Tuning a minibinder against a GntR-type helix-turn-helix protein

The target was an HTH gntR-type domain-containing protein, or part of one, with this sequence: MFERGHSVRILISNSSGVPIYEQIAAQIAESIAKGLLKEGDALPSIRQLAKDLRVSVITTTRAYNELENKGLVTAMQGKGYFVSASDSNAIKAEYLKRIKGHLQEAVKDAKTVGINGAELQNLLKILIERESIDD

The starting design was a 70-residue minibinder: MKVEEIYALYKSGKISREEFNRLAQVIFAEIEEKYRSQGDLEAAAFIRKKKKKAPNKPPSQVADFLAALQ

The two are predicted to dock like this:
């Protein structure tokens, strides 16, 4: 776990149908997006993370490779992996893609049952207000 | 052979970059086959992809990657 000076925990679900390396990558990405891991912060070594999570080293290697391909972390020779300076925009772009996909499905469902655009916008407004009130 | 040893030979000038790359390819193939023989075809495919790209990467990065998996 990232427990030395970091308040991030990774929880692995064997029942979720999502590959474990993707779960690890997604939770680290979320921690970066939330500011729990900041630019220049060191990640645990691949071996230490594998030990802490009780997964294989190949699993943590794949997780870090995915994060690096997305521009969220950078390998520094002989020093390990670090949160990348360039990267709040990349995580925001990833989440925006997810939001857009969910909205596209909502539009599809609305068309199926005859909900028009004004009705859909009002429903979204209600949901936004509910989340803000409940926070 | 441990990748740290071949990297040290490269850093000291005892072997060329081309010779480092060739020896590293042997180590990649060994790791790939380890995962293939265990039936982990996704891990073997991941290693094969990294093996193909490795000659274009700095030797220090290749050594760090392989050391984590040996």
């Amino acid at each position: 776990m990232f427990e030395r000076g970091h308040s991030v925990r990774i929880l692995i679900s064997n029942s979720s149908g999502v590959p474990i390396y993707e779960q690890i990558a997604a939770q680290i990405a979320e921690s970066i997006a939330k500011g729990l891991l900041k630019e220049g912060d060191a990640l645990p070594s691949i071996r230490q993370l594998a030990k802490d999570l009780r997964v294989s080293v190949i699993t943590t290697t794949r997780a870090y490779n995915e994060l690096e391909n997305k521009g969220l972390v950078t390998a520094m020779q002989g020093k390990g992996y670090f949160v990348s300076a360039s990267d709040s925009n990349a995580i925001k772009a990833e989440y925006l893609k997810r939001i857009k996909g969910h909205l596209q499905e909502a539009v599809k469902d609305a068309k199926t049952v005859g909900i028009n655009g004004a009705e859909l916008q009002n429903l979204l407004k209600i949901l936004i207000e509910r989340e803000s009130i409940d926070d | 052979m441990k990748v740290e040893e071949i990297y040290a030979l490269y850093k000291s000038g005892k072997i060329s970059r081309e010779e480092f790359n060739r020896l590293a390819q042997v180590i990649f193939a060994e790791i790939e086959e380890k995962y293939r023989s265990q039936g982990d075809l996704e891990a073997a495919a991941f290693i094969r992809k990294k093996k193909k790209k490795a000659p274009n990467k700095p030797p220090s990065q290749v050594a760090d990657f392989l050391a984590a998996l040996q």

The site centered on a target helix carrying Val57, Ile58, Thr61, Arg62 and Asn65, flanked by the target's Arg47 and its loop at Gln77 and Gly78. The binder met it mainly with its third and fourth helices. All structures and binding outcomes here came from computation, and none was measured. Each round made one or more swaps in the best design so far, the incumbent.

Round 1 paired A43V with A68L. The binder's Ala43 rested against the target's Ile58, and its Ala68 made a backbone hydrogen bond to the target's Arg47. The pair was computed to be unfavorable. The variant could not be placed reliably on the target; either larger side chain may have crowded the interface.

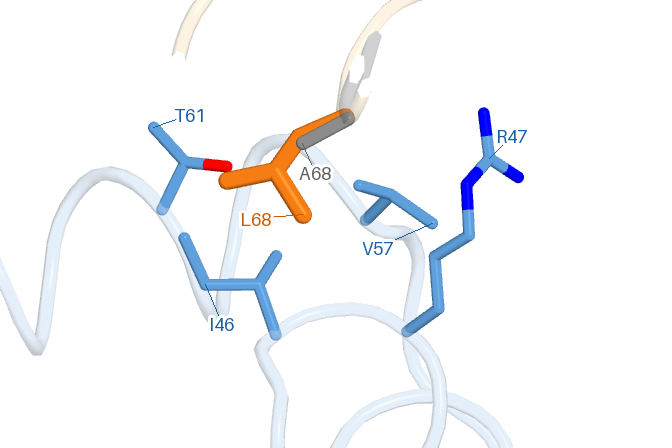
A68L is shown near the target's Ile46, Arg47, Val57 and Thr61, with the old side chain gray, the new one orange and target residues blue. These views use one predicted model apiece and draw its polar contacts as dashes; the text follows the consensus of the predictions, so the two can differ.

Round 2 tried F46L alone. The binder's Phe46 lay across the target's Ile58, Thr61, Arg62 and Asn65. This swap was predicted to impair binding, and no dependable pose emerged. Leucine kept the hydrophobic character, but probably could not cover as much of the helix as the ring had.

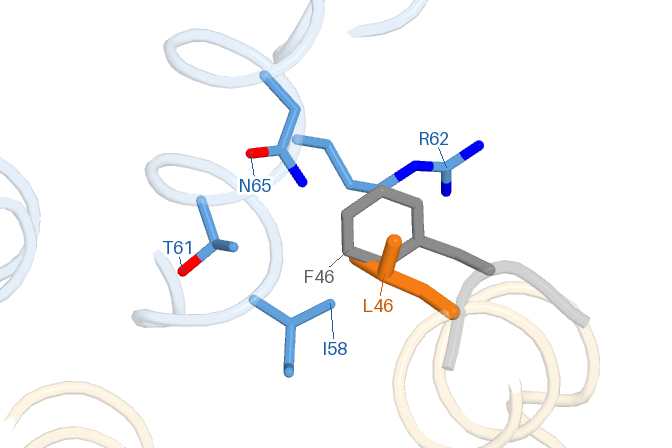
F46L is shown with the target's Ile58, Thr61, Arg62 and Asn65.

Round 3 changed the binder's tail with L69R and Q70E. Its Leu69 sat against the target's Val57 and Ile58, while its Gln70 only grazed the target's Arg47. The computed result was unfavorable, with the pose uncertain. A charge facing two hydrophobic side chains was a plausible cause, though the swaps were not tested separately.

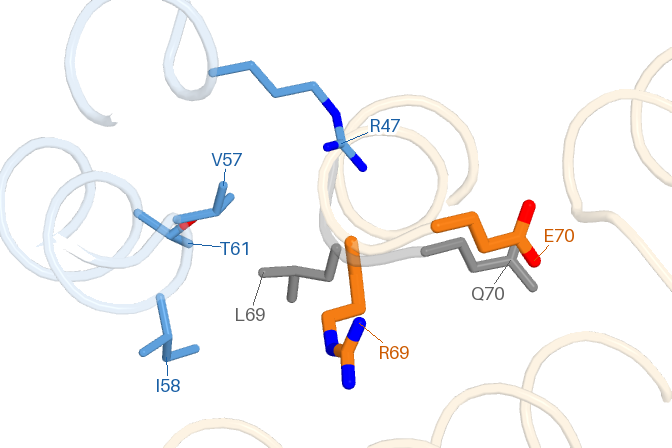
L69R and Q70E appear beside the target's Arg47, Val57, Ile58 and Thr61.

In round 4, A43W replaced the binder's small alanine beside the target's Ile58. Tryptophan was predicted to impair binding. The variant had no convincing placement, which suggested too little room for so large a ring.

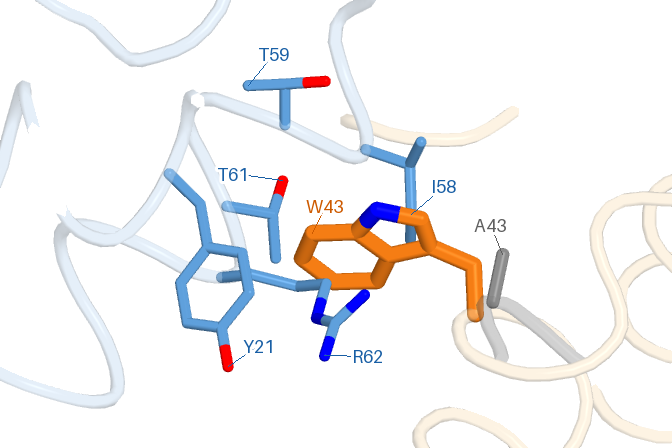
A43W is drawn with the target's Tyr21, Ile58, Thr59, Thr61 and Arg62.

Round 5 combined F46M, F65D, A67I and L69M. The binder's Phe46 and Leu69 covered the target helix around Ile58, its Phe65 touched the target's Thr61, and its Ala67 made a backbone hydrogen bond to the target's Arg47. The set was computed to be unfavorable and gave no trustworthy pose. Removing two aromatic rings may have thinned the packing, but no single swap could be blamed.

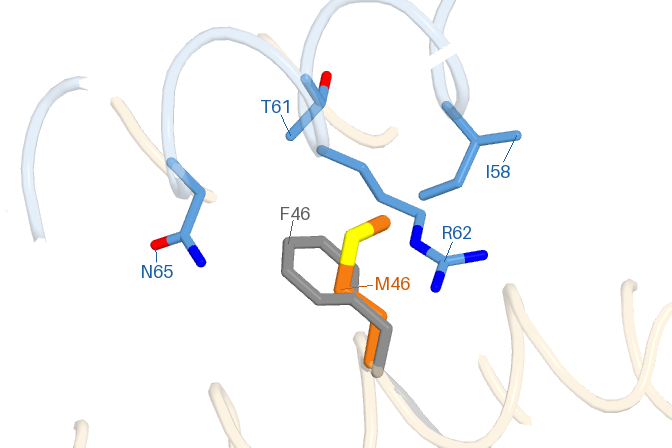
F46M is shown against the target's Ile58, Thr61, Arg62 and Asn65.

Round 6 made F46T and S60H, altering the binder's ring on the target helix and a serine that touched the target's Gln77. Together they were predicted to impair binding. The new contacts could not be read with confidence, but the result fit the idea that binder position 46 needed a broad side chain.

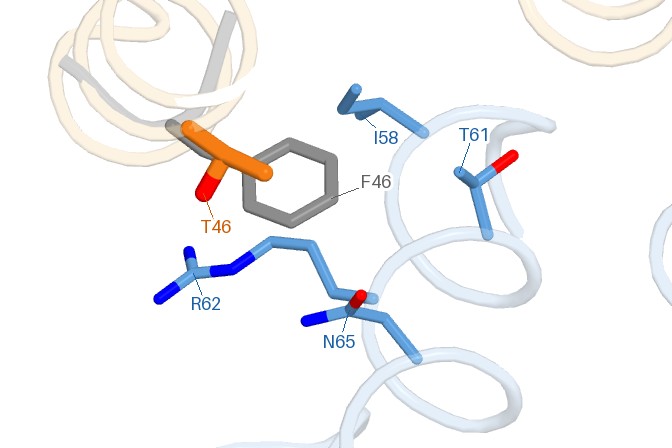
F46T appears with the target's Ile58, Thr61, Arg62 and Asn65.

Round 7 brought Y35V and D64T. The binder's Tyr35 leaned on the target's Ile58, and its Asp64 hydrogen-bonded to the backbone of the target's Gly78. This combination was computed to be unfavorable, leaving the pose unresolved. Valine may have been too short to stand in for tyrosine, although the two effects could not be separated.

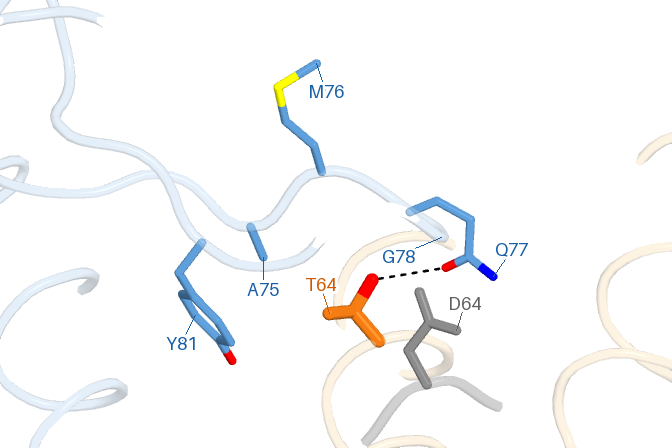
D64T is shown near the target's Ala75, Met76, Gln77, Gly78 and Tyr81.

In round 8, Y35N and F65W changed binder rings that touched the target's Ile58 and Thr61, respectively. The prediction was impaired binding, without a reliable pose. Lost hydrophobic surface at one position or extra bulk at the other could have been responsible.

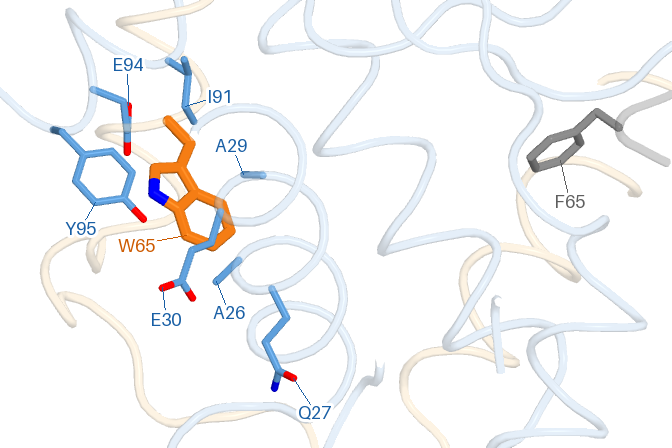
F65W is drawn with target residues including Gln27, Glu30, Ile91 and Tyr95.

Round 9 made Y35L, A43M, A67D and L69Y. The binder's Tyr35, Ala43 and Leu69 surrounded the target's Ile58, while its Ala67 had the backbone bond to the target's Arg47. These swaps were computed to be unfavorable. No clear pose formed, perhaps because so much of the pocket was reshaped at once, and the starting design remained the incumbent.

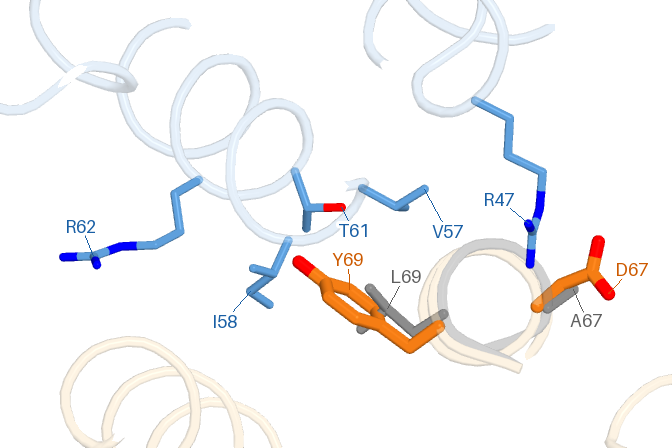
L69Y and A67D appear with the target's Arg47, Val57, Ile58, Thr61 and Arg62.

Round 10 tried A68P, at the binder alanine whose backbone hydrogen-bonded to the target's Arg47. It was predicted to improve binding greatly, and the variant became the incumbent. The binder's Pro68 kept that bond and added packing against the target's Ile46 and Arg47. Its compact ring likely supplied contact surface without the reach of the leucine tried earlier, and may also have stiffened the end of the binder's fourth helix.

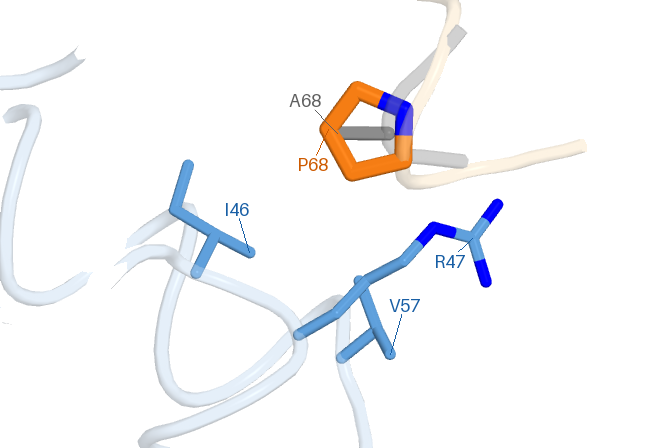
A68P is shown beside the target's Ile46, Arg47 and Val57.

Round 11 reversed a charge with K50E, where the binder's Lys50 hydrogen-bonded to the target's Asn65. The swap was computed to be unfavorable and was set aside. Glutamate bonded to the same partner, and the binder's Tyr7 gained a contact with the target's Gln77, so the contacts did not explain the decline.

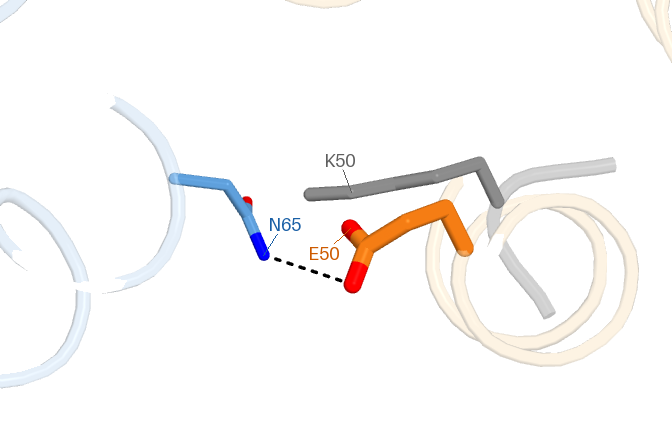
K50E is drawn with the target's Asn65.

Round 12 combined A43M, D64S, F65Y and Q70W. In that order, the old residues met the target's Ile58, Gly78, Thr61 and, faintly, Arg47. The set was predicted to impair binding severely, and the binder could no longer be placed with confidence. Three of the swaps added bulk, so crowding was one possible cause.

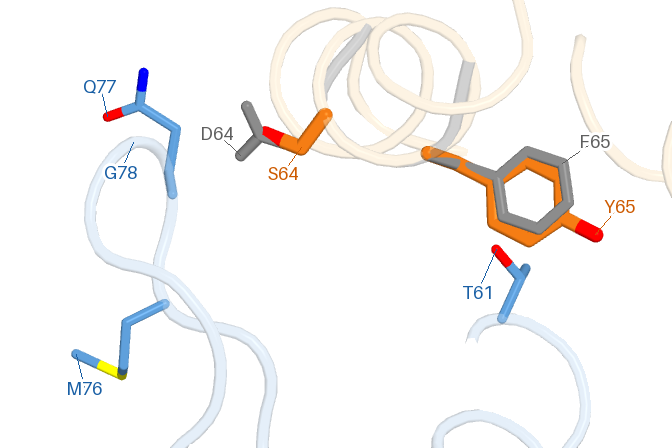
D64S and F65Y appear near the target's Thr61, Met76, Gln77 and Gly78.

Round 13 made L69I and Q70V. In the incumbent, Leu69 nestled against the target's Val57, Ile58 and Thr61, and the binder's Gln70 brushed the target's Arg47. The pair was computed to be strongly unfavorable. Valine stayed as marginal as glutamine had been, while isoleucine only skimmed the patch that leucine had covered. That pointed, without proof, to shape: isoleucine, branching closer to the backbone, may have fit poorly despite being just as greasy.

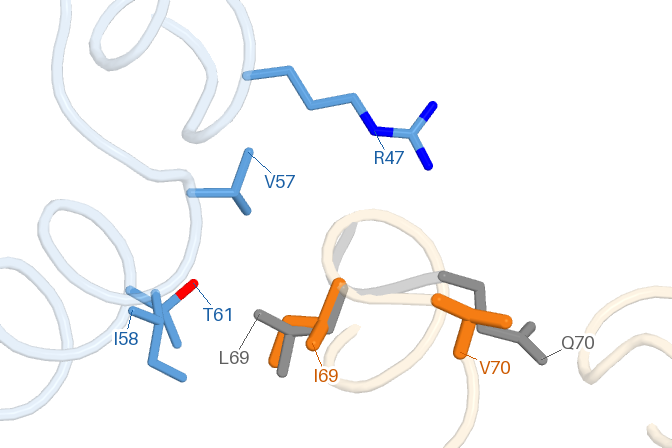
L69I and Q70V are shown with the target's Arg47, Val57, Ile58 and Thr61.

Round 14 brought S12A, K50E, P58D and D64T. The binder's Ser12 and Pro58 had no lasting target contact, while its Lys50 and Asp64 hydrogen-bonded to the target's Asn65 and Gly78, respectively. This set was computed to be favorable, and all four swaps joined Pro68 in the incumbent.

The binder's Thr64 now packed against the target's Ala75 and Tyr81 and hydrogen-bonded to the backbone of the target's Gln77. Threonine's methyl and hydroxyl groups plausibly suited that mixed surface. The binder's Glu50 kept the bond to the target's Asn65, while its Ala12 and Asp58 stayed off the interface. Elsewhere, the binder's Tyr7, Gln61 and Phe65 gained contacts with the target's Gln77, Glu68 and Asn65, respectively, and its Phe46 and Ser60 let go of the target's Thr61 and Gln77. This round alone could not apportion the credit.

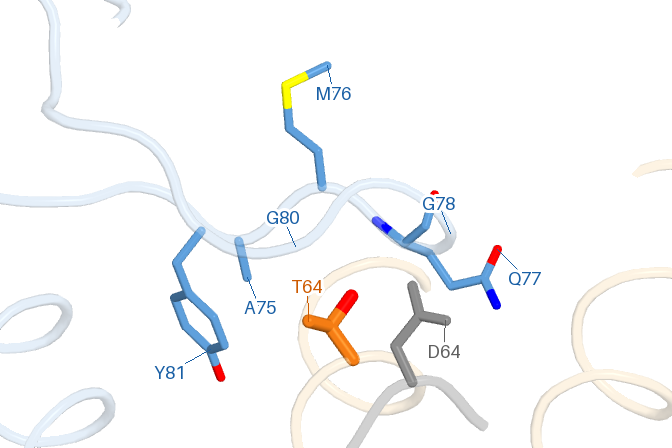
D64T is drawn among the target's Ala75, Met76, Gln77, Gly78, Gly80 and Tyr81.

Round 15 tested K52A, at a lysine of the binder's third helix with no persistent target contact. The swap was computed to be about neutral and was not kept. Alanine did not engage the target either, which probably explained the indifference.

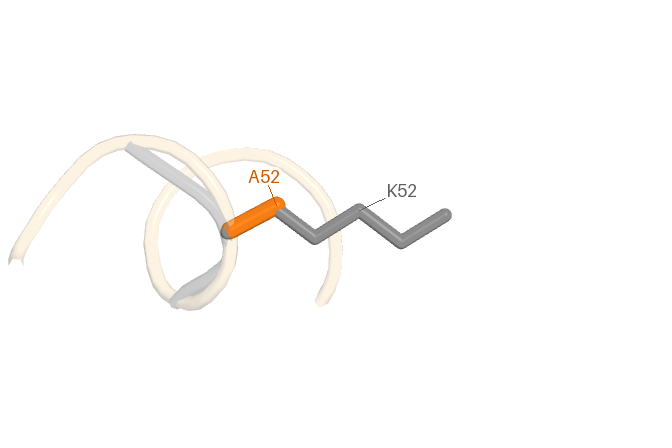
K52A is shown with no target residue near enough to draw.

Round 16 made T64D, exchanging the binder threonine that met the target's Ala75, Gln77 and Tyr81. This reversal was predicted to impair binding sharply, and the incumbent stood. Aspartate only grazed the target from Ala75 to Gly78. The binder's Ser60 regained the target's Gln77, but its Glu42 lost a salt bridge to the target's Arg62, and the new contacts of its Gln61 and Phe65 disappeared. Threonine therefore mattered in this setting, likely because aspartate could not reproduce its packing.

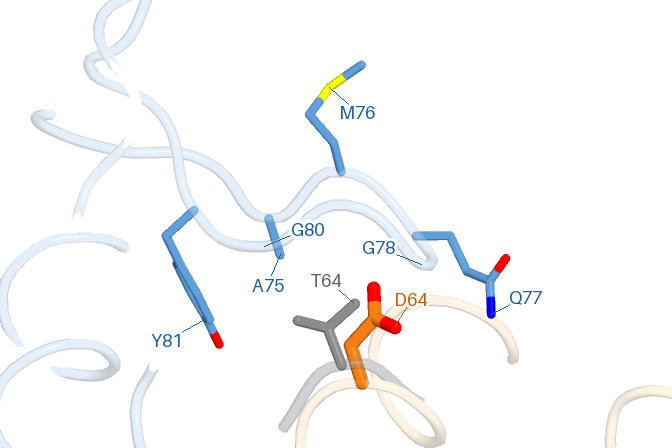
T64D appears beside the target's Ala75, Met76, Gln77, Gly78 and Tyr81.

Round 17 combined Y35F, F46V, E50P and A63S. The binder's Tyr35 touched the target's Ile58, and its Phe46 spanned the target's Ile58, Arg62 and Asn65. The binder's Glu50 bonded to that same asparagine, and its Ala63 just reached the target's Gln77. The outcome was computed to be highly unfavorable, with no credible pose. Proline may have disrupted the binder's third helix, and losing the ring at position 46 may have added to the damage.

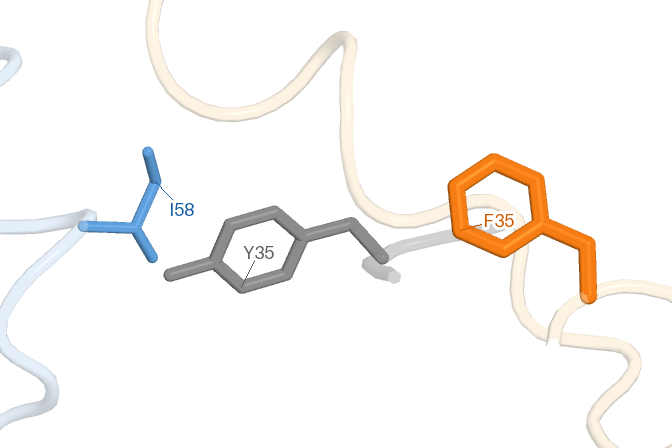
Y35F is shown with the target's Ile58.

Round 18 paired A43N with T64D. The binder's Ala43 by now hardly reached the target's Ile58, while its Thr64 held the target's Ala75, Gln77 and Tyr81. The pair was predicted to improve binding, and both swaps were kept.

The pose shifted. The binder's Asn43 settled against the target's Ile58, and its Asp64 moved over to the target's Ile46 and Arg47. The binder's Glu4 gained a salt bridge to that arginine, its Asp58 reached the target's Gln77, and its Phe46 traded the target's Asn65 for Thr61. The binder's Tyr7 and Gln61 lost their links to the target's Gln77 and Glu68. Only A43N distinguished this variant from that of round 16, so asparagine made the difference, perhaps by adding just enough bulk to favor a pose that accommodated the aspartate.

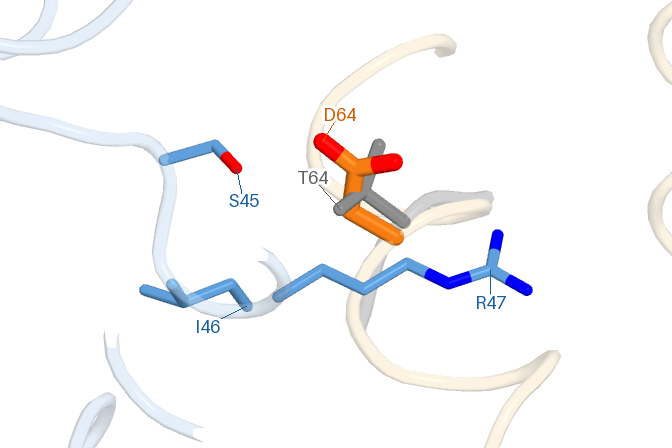
T64D is drawn with the target's Ser45, Ile46 and Arg47.

That variant was the best overall, predicted to bind far better than the start. It carried S12A, A43N, K50E, P58D and A68P, with position 64 back at aspartate: MKVEEIYALYKAGKISREEFNRLAQVIFAEIEEKYRSQGDLENAAFIRKEKKKAPNKDPSQVADFLAPLQ

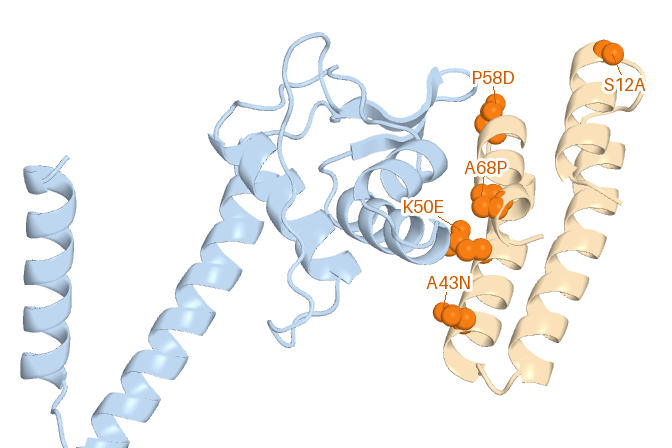
The whole final complex is shown with the target pale blue, the binder pale orange and side chains that differ from the start as orange spheres.

So what did this target want? The predictions favored a close-fitting hydrophobic cover over its Val57, Ile58 and Thr61, built from the binder's aromatic Tyr35, Phe46 and Phe65 together with Leu69. Of these, only Phe46 was tested alone. They also favored proline at binder position 68, against the target's Arg47, and a modest side chain at position 43, with asparagine serving in the final pose.

Around that core, the favored design had polar partners: the binder's Glu4 and Glu42 for the target's Arg47 and Arg62, its Asp58 for the backbone of the target's Gly78, and a hydrogen bond from position 50 to the target's Asn65, though glutamate there was no gain by itself. Binder position 64 depended on pose, with threonine suiting the target's Ala75 and Tyr81 and aspartate fitting beside the target's Arg47. The predictions argued against shrinking the binder's Phe46 or putting a bulky residue at 43 and, less directly, against replacing its Leu69 or rebuilding several core contacts at once.